The target was a PH domain-containing protein from Euteleostomi.

Target sequence: MISQDESKSRPMMELRERLQPEVAELIRQQRLSRLCEGTCFRKSAARRRQDKFWYCRLSPNHKVLHYGDVEEFSQGQIPHDSLQEKLTVADIKALITGKDCPHMKEKGALRQNKDMLDLAFSILYESDEYLNFIAPDKHEYCIWTDGLNALLGKEMTSELTKSDMDTLVTMEIKLRLLDLENIQIPEAPPPIPKEPSNYDFVYDYTHCNLNC

Starting nanobody (both chains numbered sequentially, without an antibody scheme): QVQLVESGGGSVQAGGSLRLSCAASGNTDSIRAMGWFRQGPGKEREGVASIRLKSGRTYYTDSVKGRFTISQDNAKNTIYLQMNSLKPEDTAMYFCAGAKIPEVGRFDPEDADYWGRGTQVTVSS

In silico complex, binder last:
């Protein structure tokens, strides 16, 4: 297991290290794209008899979060110019998660529910004000906390990013290995050895004269 | 704890003006939003105007936009509602409310942690 990563995988480990920054950038772009699509959030349920909703999305230039109340749970994307509230990304001081969020410190049912605690995050911004969130599920929590960290120039540390990194790096390595096998073992018969087969020039015979 | 006390209500003819005040006392450092709600006879309580105390951002229901202005005096822990061009349909009991953790957007009655006792506004035609 670990010895396989070090002894048998020296070239593989070097390839992984080279791929990680490229894959991390792809994941960052994906997270920011997802923030630009936006998410429908529920307002706090602890005091409400009926669910109320709001929507938040990042502007395409990544400089502004647009948000506002919506009457119904939205499955579709809400245009940013129909959302009246704005928060300039440059004004964000911190991302806050879990029990440190102001809405989790408030005595109530939200703080006592572990699922809500695992979905809570807040944005602290320059006027010492908070924008408080409860993610609809763990996947959206990871998307938003990763995206907000990316906007703040911080590492994306969610379990989703960890999983995506492992998956995408592994898939890219497998694709490169399959490409090497296809180059080395063509589906056509292997070239005949050089002397009787004129191996060096015959190498081209099975591939080019049919498609050109 | 926190106590909210409204003042400035009364009777006025249509087209007139009133200014409501709401003074907060007690542990007011925890309050991040304040606002005005109103309730007419047999009607549900509705939001009128609210203000986020740190940013100064304001919100108004559509029926009062352009006529009512909410403002704050942080030194006195007081908010005001300047009510101009009053109409008979503005007749209601007006309540001040405060919230420790306001939700996003408009300040709904369910968000309030503290309520005042209310002050009556009556607009005659």
């Amino acid at each position: 297991m670990i010895s396989q990563d070090e002894s048998k995988s020296r070239p593989m480990m070097e390839l992984r290290e080279r791929l990680q920054p490229e894959v991390a950038e792809l994941i960052r772009q994906q997270r920011l794209s997802r923030l630009c699509e936006g998410t429908c959030f529920r307002k706090s349920a602890a005091r409400r008899r009926q669910d109320k909703f709001w929507y938040c999305r990042l502007s395409p230039n990544h400089k502004v979060l647009h948000y506002g109340d919506v009457e119904e749970f939205s499955q579709g994307q809400i245009p940013h110019d129909s959302l009246q509230e704005k928060l300039t990304v440059a004004d964000i001081k911190a991302l806050i998660t879990g029990k440190d969020c102001p809405h989790m410190k408030e005595k109530g049912a939200l703080r006592q529910n572990k699922d809500m605690l695992d979905l809570a995050f807040s944005i602290l911004y320059e006027s010492d004000e908070y924008l408080n969130f409860i993610a609809p599920d763990k996947h959206e929590y990871c998307i938003w906390t990763d995206g907000l960290n990316a906007l703040l120039g911080k590492e994306m540390t969610s379990e989703l990013t960890k999983s995506d990194m492992d998956t995408l790096v592994t898939m890219e390595i497998k694709l490169r290995l399959l490409d090497l096998e296809n180059i080395q073992i063509p589906e056509a018969p292997p070239p005949i050895p050089k002397e009787p087969s004129n191996y060096d020039f015959v190498y081209d015979y099975t591939h080019c004269n049919l498609n050109c | 704890q926190v106590q909210l006390v409204e003042s400035g209500g009364g009777s006025v003819q249509a087209g007139g003006s009133l200014r409501l005040s709401c003074a907060a006392s007690g542990n007011t450092d925890s309050i991040r939003a304040m606002g005005w709600f109103r309730q007419g006879p047999g009607k549900e309580r509705e939001g009128v105007a609210s203000i986020r105390l740190k940013s100064g951002r304001t919100y108004y229901t559509d029926s009062v936009k352009g006529r009512f202005t909410i403002s704050q005096d942080n030194a006195k822990n007081t908010i005001y509602l300047q009510m101009n061009s009053l109409k008979p349909e503005d007749t209601a009991m007006y309540f001040c409310a405060g919230a420790k953790i306001p939700e996003v957007g408009r300040f709904d009655p369910e968000d309030a942690d503290y309520w005042g006792r209310g002050t009556q506004v009556t607009v005659s035609s």

All structures and changes in binding described here were predicted by computer, and none was measured in the lab.

The first variant, p.Gly105Ala in the binder's CDR3, scored level with the starting design. Glycine had only grazed target Asp69, whereas alanine made a backbone hydrogen bond to target Glu85. The binder also shifted, bringing its Arg52 into a salt bridge with Glu85 and taking its Arg32 away from target Asp128 and Tyr130. These changes apparently cancelled out, and the starting design remained the parent sequence, the one on which the next variant was built.

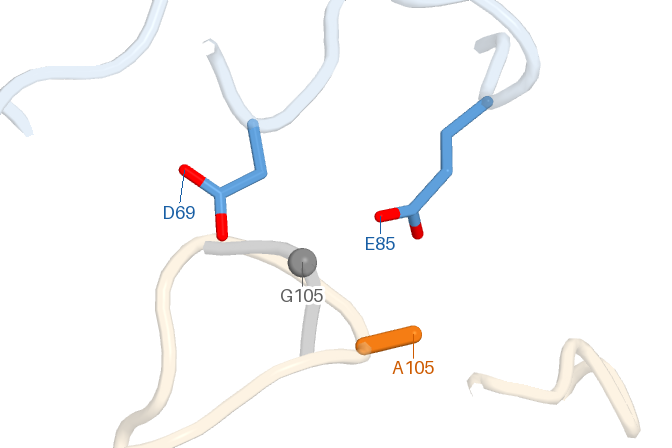
Binder mutation p.Gly105Ala beside target Asp69 and Glu85, with the old side chain gray, the new one orange and the target residues blue. The close-ups each come from a single predicted structure, whose polar contacts are dashed; a bond that most other predictions lack is treated as absent in the text.

The CDR3 mutation p.Asp108Glu gave a predicted gain. Aspartate had formed salt bridges with target Lys43, Arg48 and Lys52. Glutamate, with the same charge on a longer side chain, kept only the bridge to Lys52, and binder Glu110 lost its bridge to Arg48. The contacts therefore did not explain the gain. Glu108 entered the parent sequence.

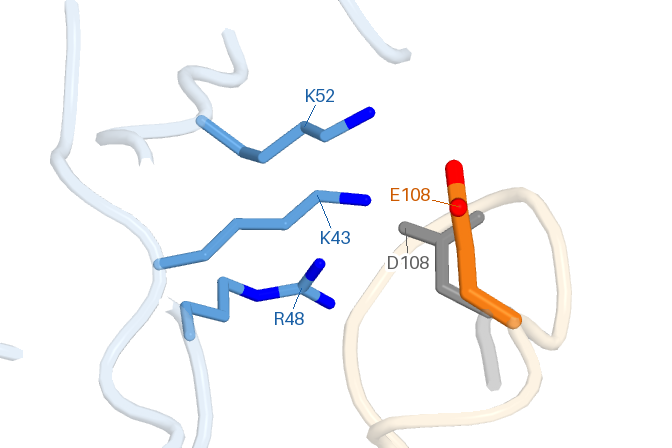
Binder mutation p.Asp108Glu with target Lys43, Arg48 and Lys52.

Also in CDR3, p.Glu103Asn was disfavored by the calculation. Glutamate had lain along a target loop, touching Lys43 and Ala45 and hydrogen bonding to Ser44 and the Ala45 backbone. The shorter, neutral asparagine held Lys43 and Ser44 but not Ala45. In CDR2, Arg52 and Ser55 lost their bonds to target Glu129, which binder Lys54 now touched. The loss of polar contacts may have been responsible, and the parent sequence was unchanged.

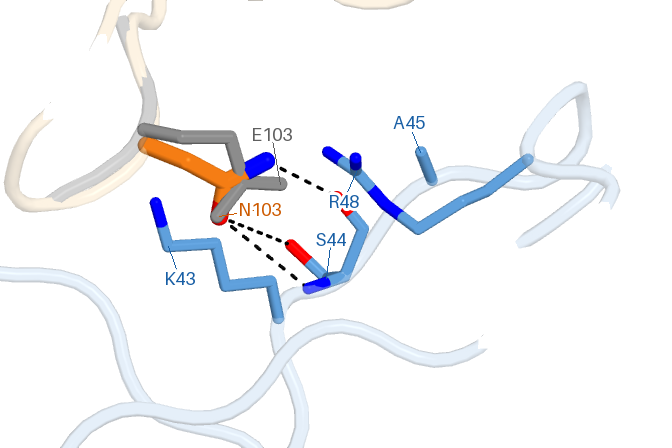
Binder mutation p.Glu103Asn with target Lys43, Ser44, Ala45 and Arg48.

The variant p.Glu110Phe, further along CDR3, scored below the parent sequence. Glutamate had made a backbone hydrogen bond to target Arg47, while the ring rested instead against target Ala45, Ala46 and Lys52. Binder Arg106 gained a salt bridge to target Asp69, but binder Arg52 and Ser55 again let go of Glu129. The new packing seemingly did not repay these losses, and the variant was set aside.

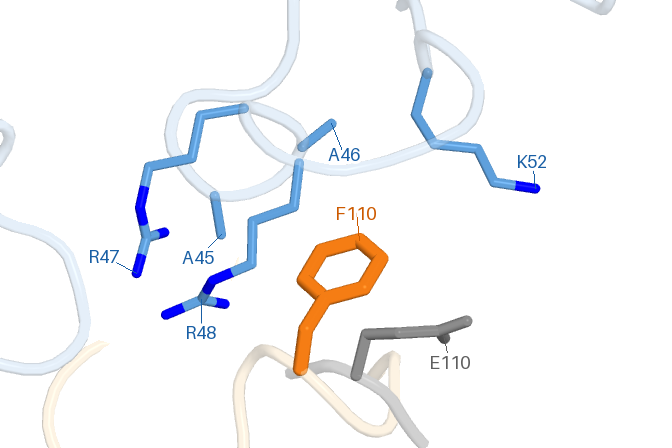
Binder mutation p.Glu110Phe with target Ala45, Ala46, Arg47 and Lys52.

The CDR3 mutation p.Arg106Lys made no appreciable predicted difference. Both residues were positively charged, and both only brushed target Lys43 and Asp69, so there was probably little to gain or lose in this pose. Arg106 stayed.

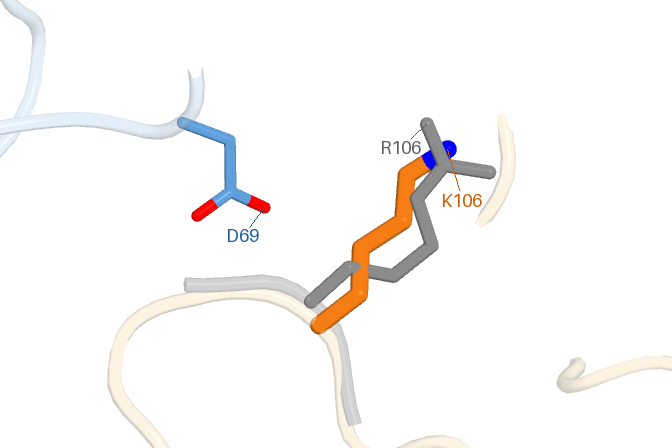
Binder mutation p.Arg106Lys near target Asp69.

The next variant combined p.Arg57His in CDR2 with p.Glu103Asn and p.Val104Pro in CDR3, and it was favored by the calculation. His57 lay against target Gln84 and Glu85, replacing arginine's salt bridge to Glu85. Asn103 again held target Lys43 and Ser44 without Ala45. Pro104 kept valine's backbone hydrogen bond to Lys43 and its contact with Trp54 and Tyr67 on the target's strands, and also reached Leu131. Elsewhere, binder Arg32 took over from Arg52 in pairing with target Glu129, and the binder's Gly105 backbone bonded to Glu85.

Proline's nonpolar ring suits an aromatic and aliphatic patch and can stiffen a loop, but no mutation could be credited individually. All three were carried forward, including the asparagine that had been disfavored alone.

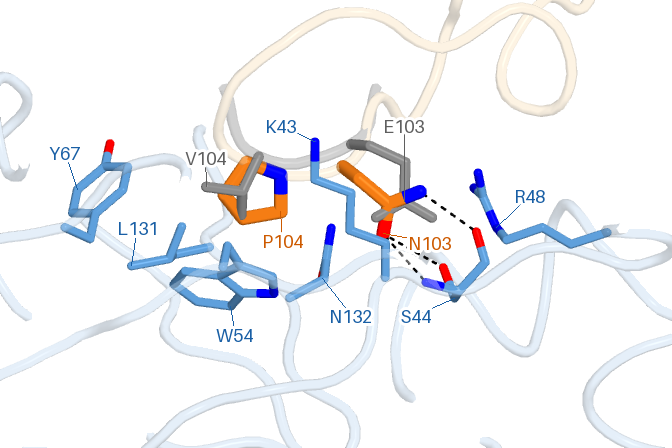
Binder mutations p.Val104Pro and p.Glu103Asn with target Lys43, Ser44, Trp54, Tyr67 and Leu131.

With p.Ile101Tyr in CDR3, the prediction was essentially unchanged. Isoleucine had sat against the helical target residues Pro102, His103 and Glu106, with a backbone hydrogen bond to Lys107. Tyrosine touched only Pro102 and His103, and binder Glu110 and Asp111 lost their salt bridges to target Arg48. The site appeared to tolerate a larger ring without rewarding it, and Ile101 was retained.

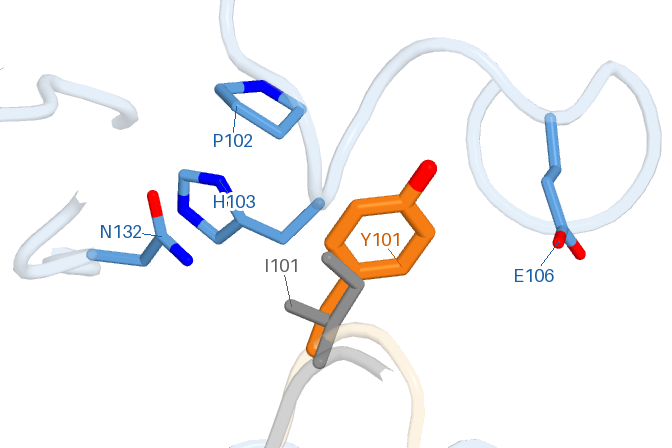
Binder mutation p.Ile101Tyr with target Pro102, His103 and Glu106.

The mutation p.Glu110Phe was then made in the current parent sequence, where it produced a predicted gain. Glutamate had by now regained its salt bridge with target Arg48. Phenylalanine gave this up and settled among the target loop residues Lys43, Ala45, Gln50 and Lys52, where the hydrocarbon stems of the lysines offered nonpolar surface. Binder Asp113 gained a salt bridge to target Lys107, while binder Glu108 lost its bridge to Lys52 and Asn103 lost part of its hold on Ser44.

Phe110 joined the parent sequence. The same mutation had been disfavored before the changes at positions 57, 103 and 104, which suggested that they had allowed the ring a better seat.

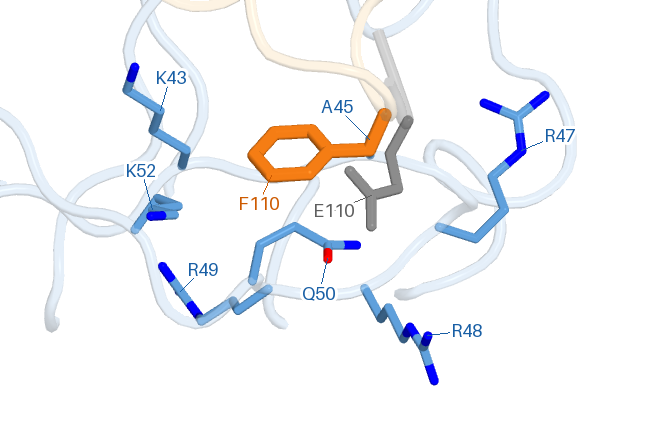
Binder mutation p.Glu110Phe with target Lys43, Ala45, Arg48, Gln50 and Lys52.

Together, the CDR3 mutations p.Asn103Ser, p.Gly105Pro and p.Arg106Lys gave a predicted loss. Ser103 still touched target Lys43 but missed the hydrogen bond to the Ser44 backbone. Pro105, which has no backbone NH to donate, pressed against target Tyr67, Gly68, Asp69 and Glu85 without glycine's hydrogen bond to Glu85. Lys106 kept the salt bridge that arginine now made with Asp69, but not the backbone bond to it. Any of these lost hydrogen bonds could have mattered, and none of the mutations was kept.

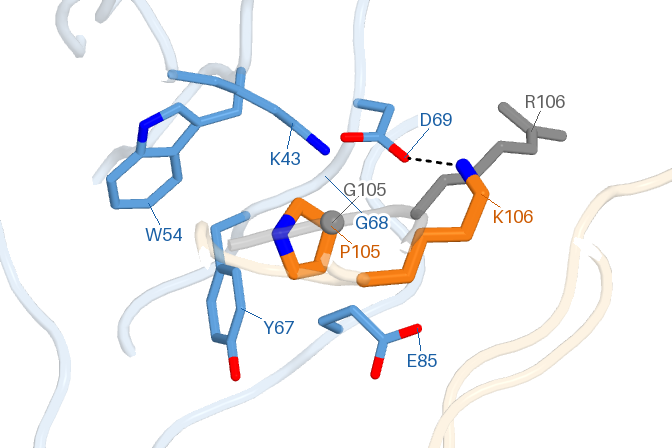
Binder mutations p.Gly105Pro and p.Arg106Lys with target Lys43, Tyr67, Gly68, Asp69 and Glu85.

The calculation was indifferent to p.Thr58Ile in CDR2. Neither residue made lasting contact with the target, which probably explained why replacing a hydroxyl-bearing side chain with a nonpolar one mattered so little. Thr58 remained.

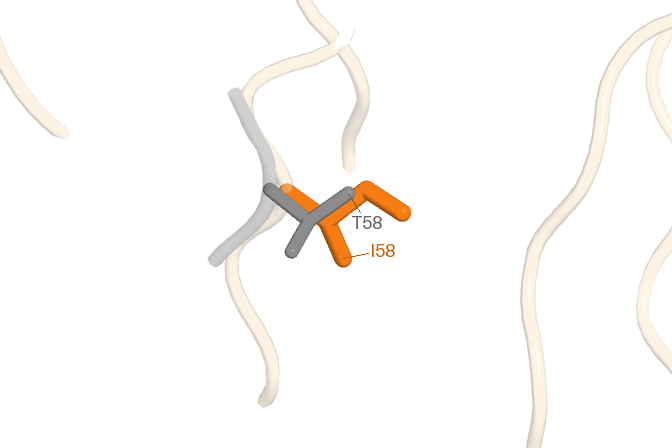
Binder mutation p.Thr58Ile, with no target residue near enough to be drawn.

A variant carrying p.Arg32Leu in CDR1, p.Arg52Ala in CDR2 and p.Gly105Ser in CDR3 scored far below the parent sequence. Beforehand, Arg32 had paired with target Glu129, Arg52 had only skimmed target Glu85, and the Gly105 backbone had bonded to Glu85. The variant could not be placed reliably on the target, so its contacts were unknown. Removal of the salt bridge and crowding at position 105 were possible causes that could not be separated. It was discarded.

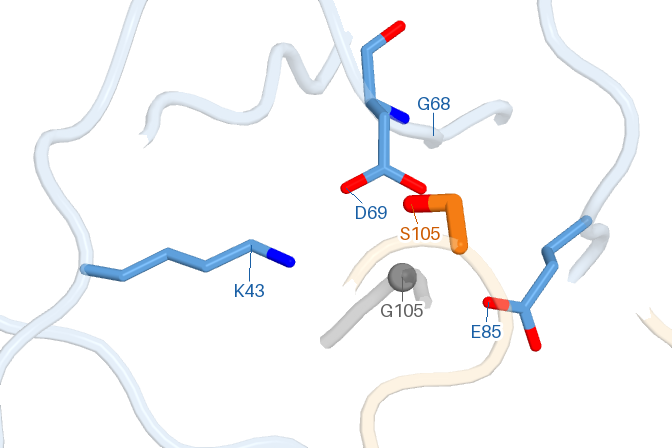
Binder mutation p.Gly105Ser, overlaid on the parent's pose, with target Lys43, Gly68, Asp69 and Glu85.

The CDR3 charge reversal p.Lys100Asp scored about the same as the parent sequence. Lysine had formed a salt bridge with target Glu106, and aspartate found no stable partner. That bridge apparently contributed little, as often happens when water competes for the charges. Lys100 was left in place.

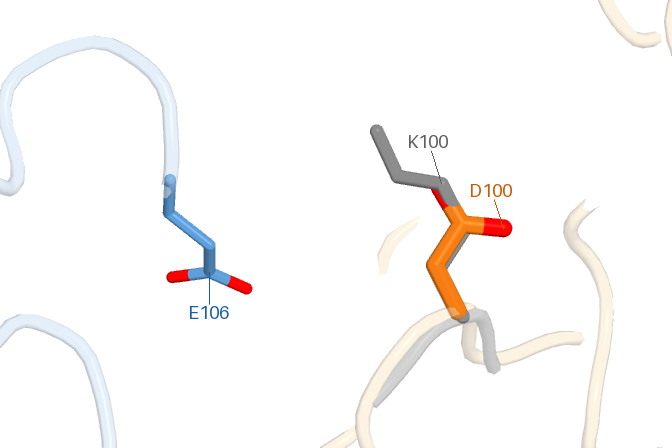
Binder mutation p.Lys100Asp near target Glu106.

The mutation p.Gly105His was disfavored by the calculation. In place of glycine's backbone bond to target Glu85, histidine lay against Gly68, Asp69 and Glu85 and hydrogen bonded to Gln84, Glu85 and the Asp69 backbone. Although some contacts also formed elsewhere, binder Arg32, Tyr59 and Asp113 lost their polar links to target Glu129, Glu85 and Lys107, respectively. Making room for the ring may have disturbed the wider interface, and glycine stayed.

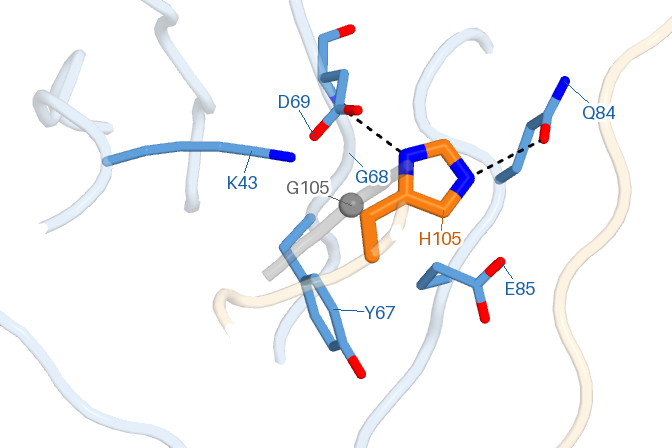
Binder mutation p.Gly105His with target Gly68, Asp69, Gln84 and Glu85.

For p.Asn103Tyr, the result was a predicted loss. Tyrosine preserved asparagine's contact with target Lys43 and its bond to the Ser44 backbone, and added packing against Ser44 and Ile134. Binder Lys54 gained a salt bridge to target Glu129, but binder Arg106 and Asp113 lost theirs to Asp69 and Lys107. The extra bulk perhaps unsettled the rest of CDR3, and Asn103 was retained.

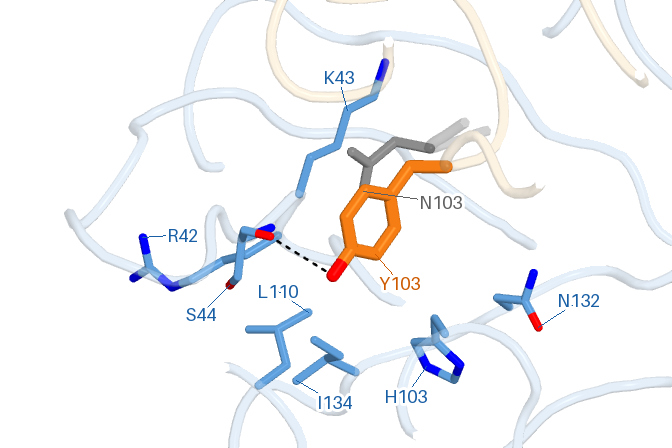
Binder mutation p.Asn103Tyr with target Lys43, Ser44 and Ile134.

The variant p.Gly105Arg was strongly disfavored by the calculation. The backbone bond to target Glu85 disappeared, and the binder adopted a different pose, with Arg105 against target Pro190. The long, charged side chain probably could not be accommodated at the original site, in keeping with the trend from tolerated alanine to disfavored histidine. It was not carried forward.

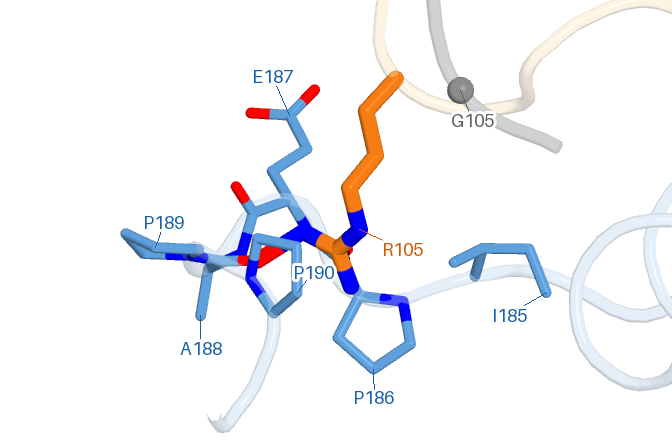
Binder mutation p.Gly105Arg, with the parent overlaid on the variant's pose, beside target Ile185 through Pro190.

Combining p.Lys54Tyr in CDR2 with p.Pro104Ile and p.Glu108Thr in CDR3 brought a large predicted loss. In the parent, Lys54 had touched target Glu129, Pro104 had covered target Trp54, Tyr67 and Leu131, and Glu108 had paired with target Lys43 while leaning on Lys52. No trustworthy pose emerged for the variant, so the effects of altered loop shape and lost charges could not be told apart. The parent sequence stood.

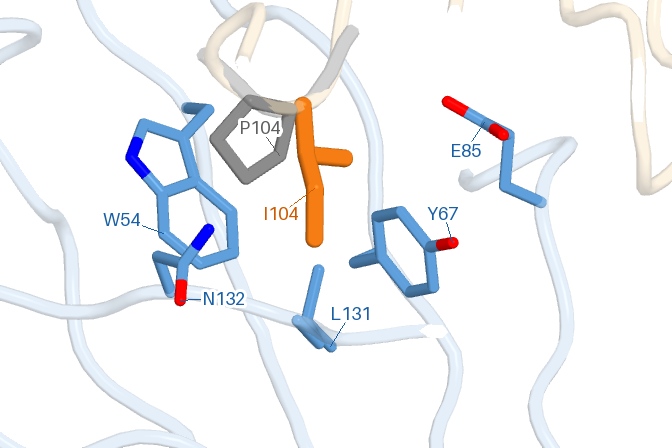
Binder mutation p.Pro104Ile, overlaid on the parent's pose, with target Trp54, Tyr67 and Leu131.

The CDR3 combination of p.Ile101Val, p.Asn103Pro and p.Arg106Glu scored far below the parent sequence. Val101 kept isoleucine's contacts with the target helix, whereas Pro103 lost the hydrogen bond to the target's Ser44 backbone. Binder Glu106 retained the backbone bonds to target Lys43 and Asp69, but put a negative charge beside Asp69 where a salt bridge had been. Binder Glu108 and Phe110 also lost contacts with Lys43. Charge repulsion was a plausible contributor, though it was not tested alone, and the variant was dropped.

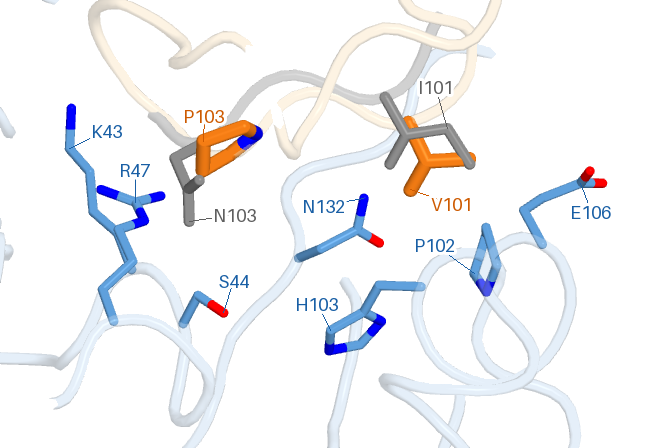
Binder mutations p.Ile101Val and p.Asn103Pro with target Lys43, Ser44, Pro102, His103 and Glu106.

The best design overall carried p.Arg57His, p.Glu103Asn, p.Val104Pro, p.Asp108Glu and p.Glu110Phe. It scored far above the starting nanobody in the calculation, and its interface was predicted with confidence.

Final sequence: QVQLVESGGGSVQAGGSLRLSCAASGNTDSIRAMGWFRQGPGKEREGVASIRLKSGHTYYTDSVKGRFTISQDNAKNTIYLQMNSLKPEDTAMYFCAGAKIPNPGRFEPFDADYWGRGTQVTVSS

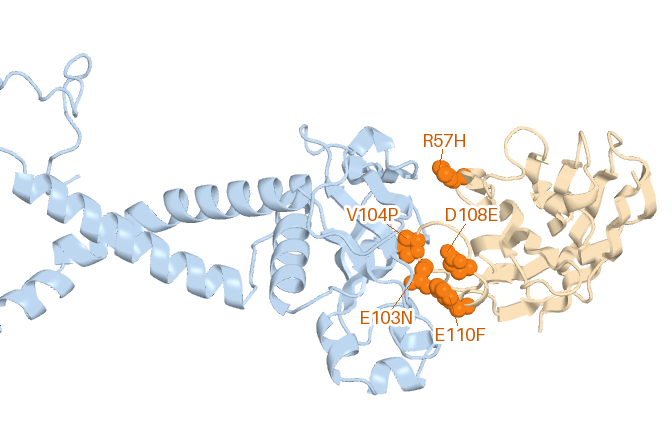
The final complex, with the target pale blue, the binder pale orange and the side chains that differ from the start as orange spheres.

Against this target, the predictions favored an interface carried mainly by CDR3, with nonpolar side chains at positions 101, 104 and 110. Binder Ile101 lay on the helix at target Pro102 and His103, and the compact Pro104 covered target Trp54, Tyr67 and Leu131. Phe110 sat among target Lys43, Ala45, Gln50 and Lys52, but was favored only once His57, Asn103 and Pro104 were present.

Around this packing, the favored polar pattern was a modestly sized hydrogen-bonding residue at binder position 103 for the target's Ser44 backbone, glycine at 105 for Glu85, a positive charge at 106 for Asp69, and glutamate rather than aspartate at 108 beside Lys43 and Lys52. Binder His57 and Tyr59 added support at target Glu85, Arg32 and Lys54 at Glu129, and Asp113 at Lys107. Binder positions 58 and 100 tolerated the changes tried.

The predictions argued against bulky residues at binder positions 103 and 105, even when these added local contacts. Less certainly, since the evidence came from combined mutations, they also argued against an acid at 106, removing the arginines at 32 and 52 together, and replacing Pro104 along with Lys54 and Glu108.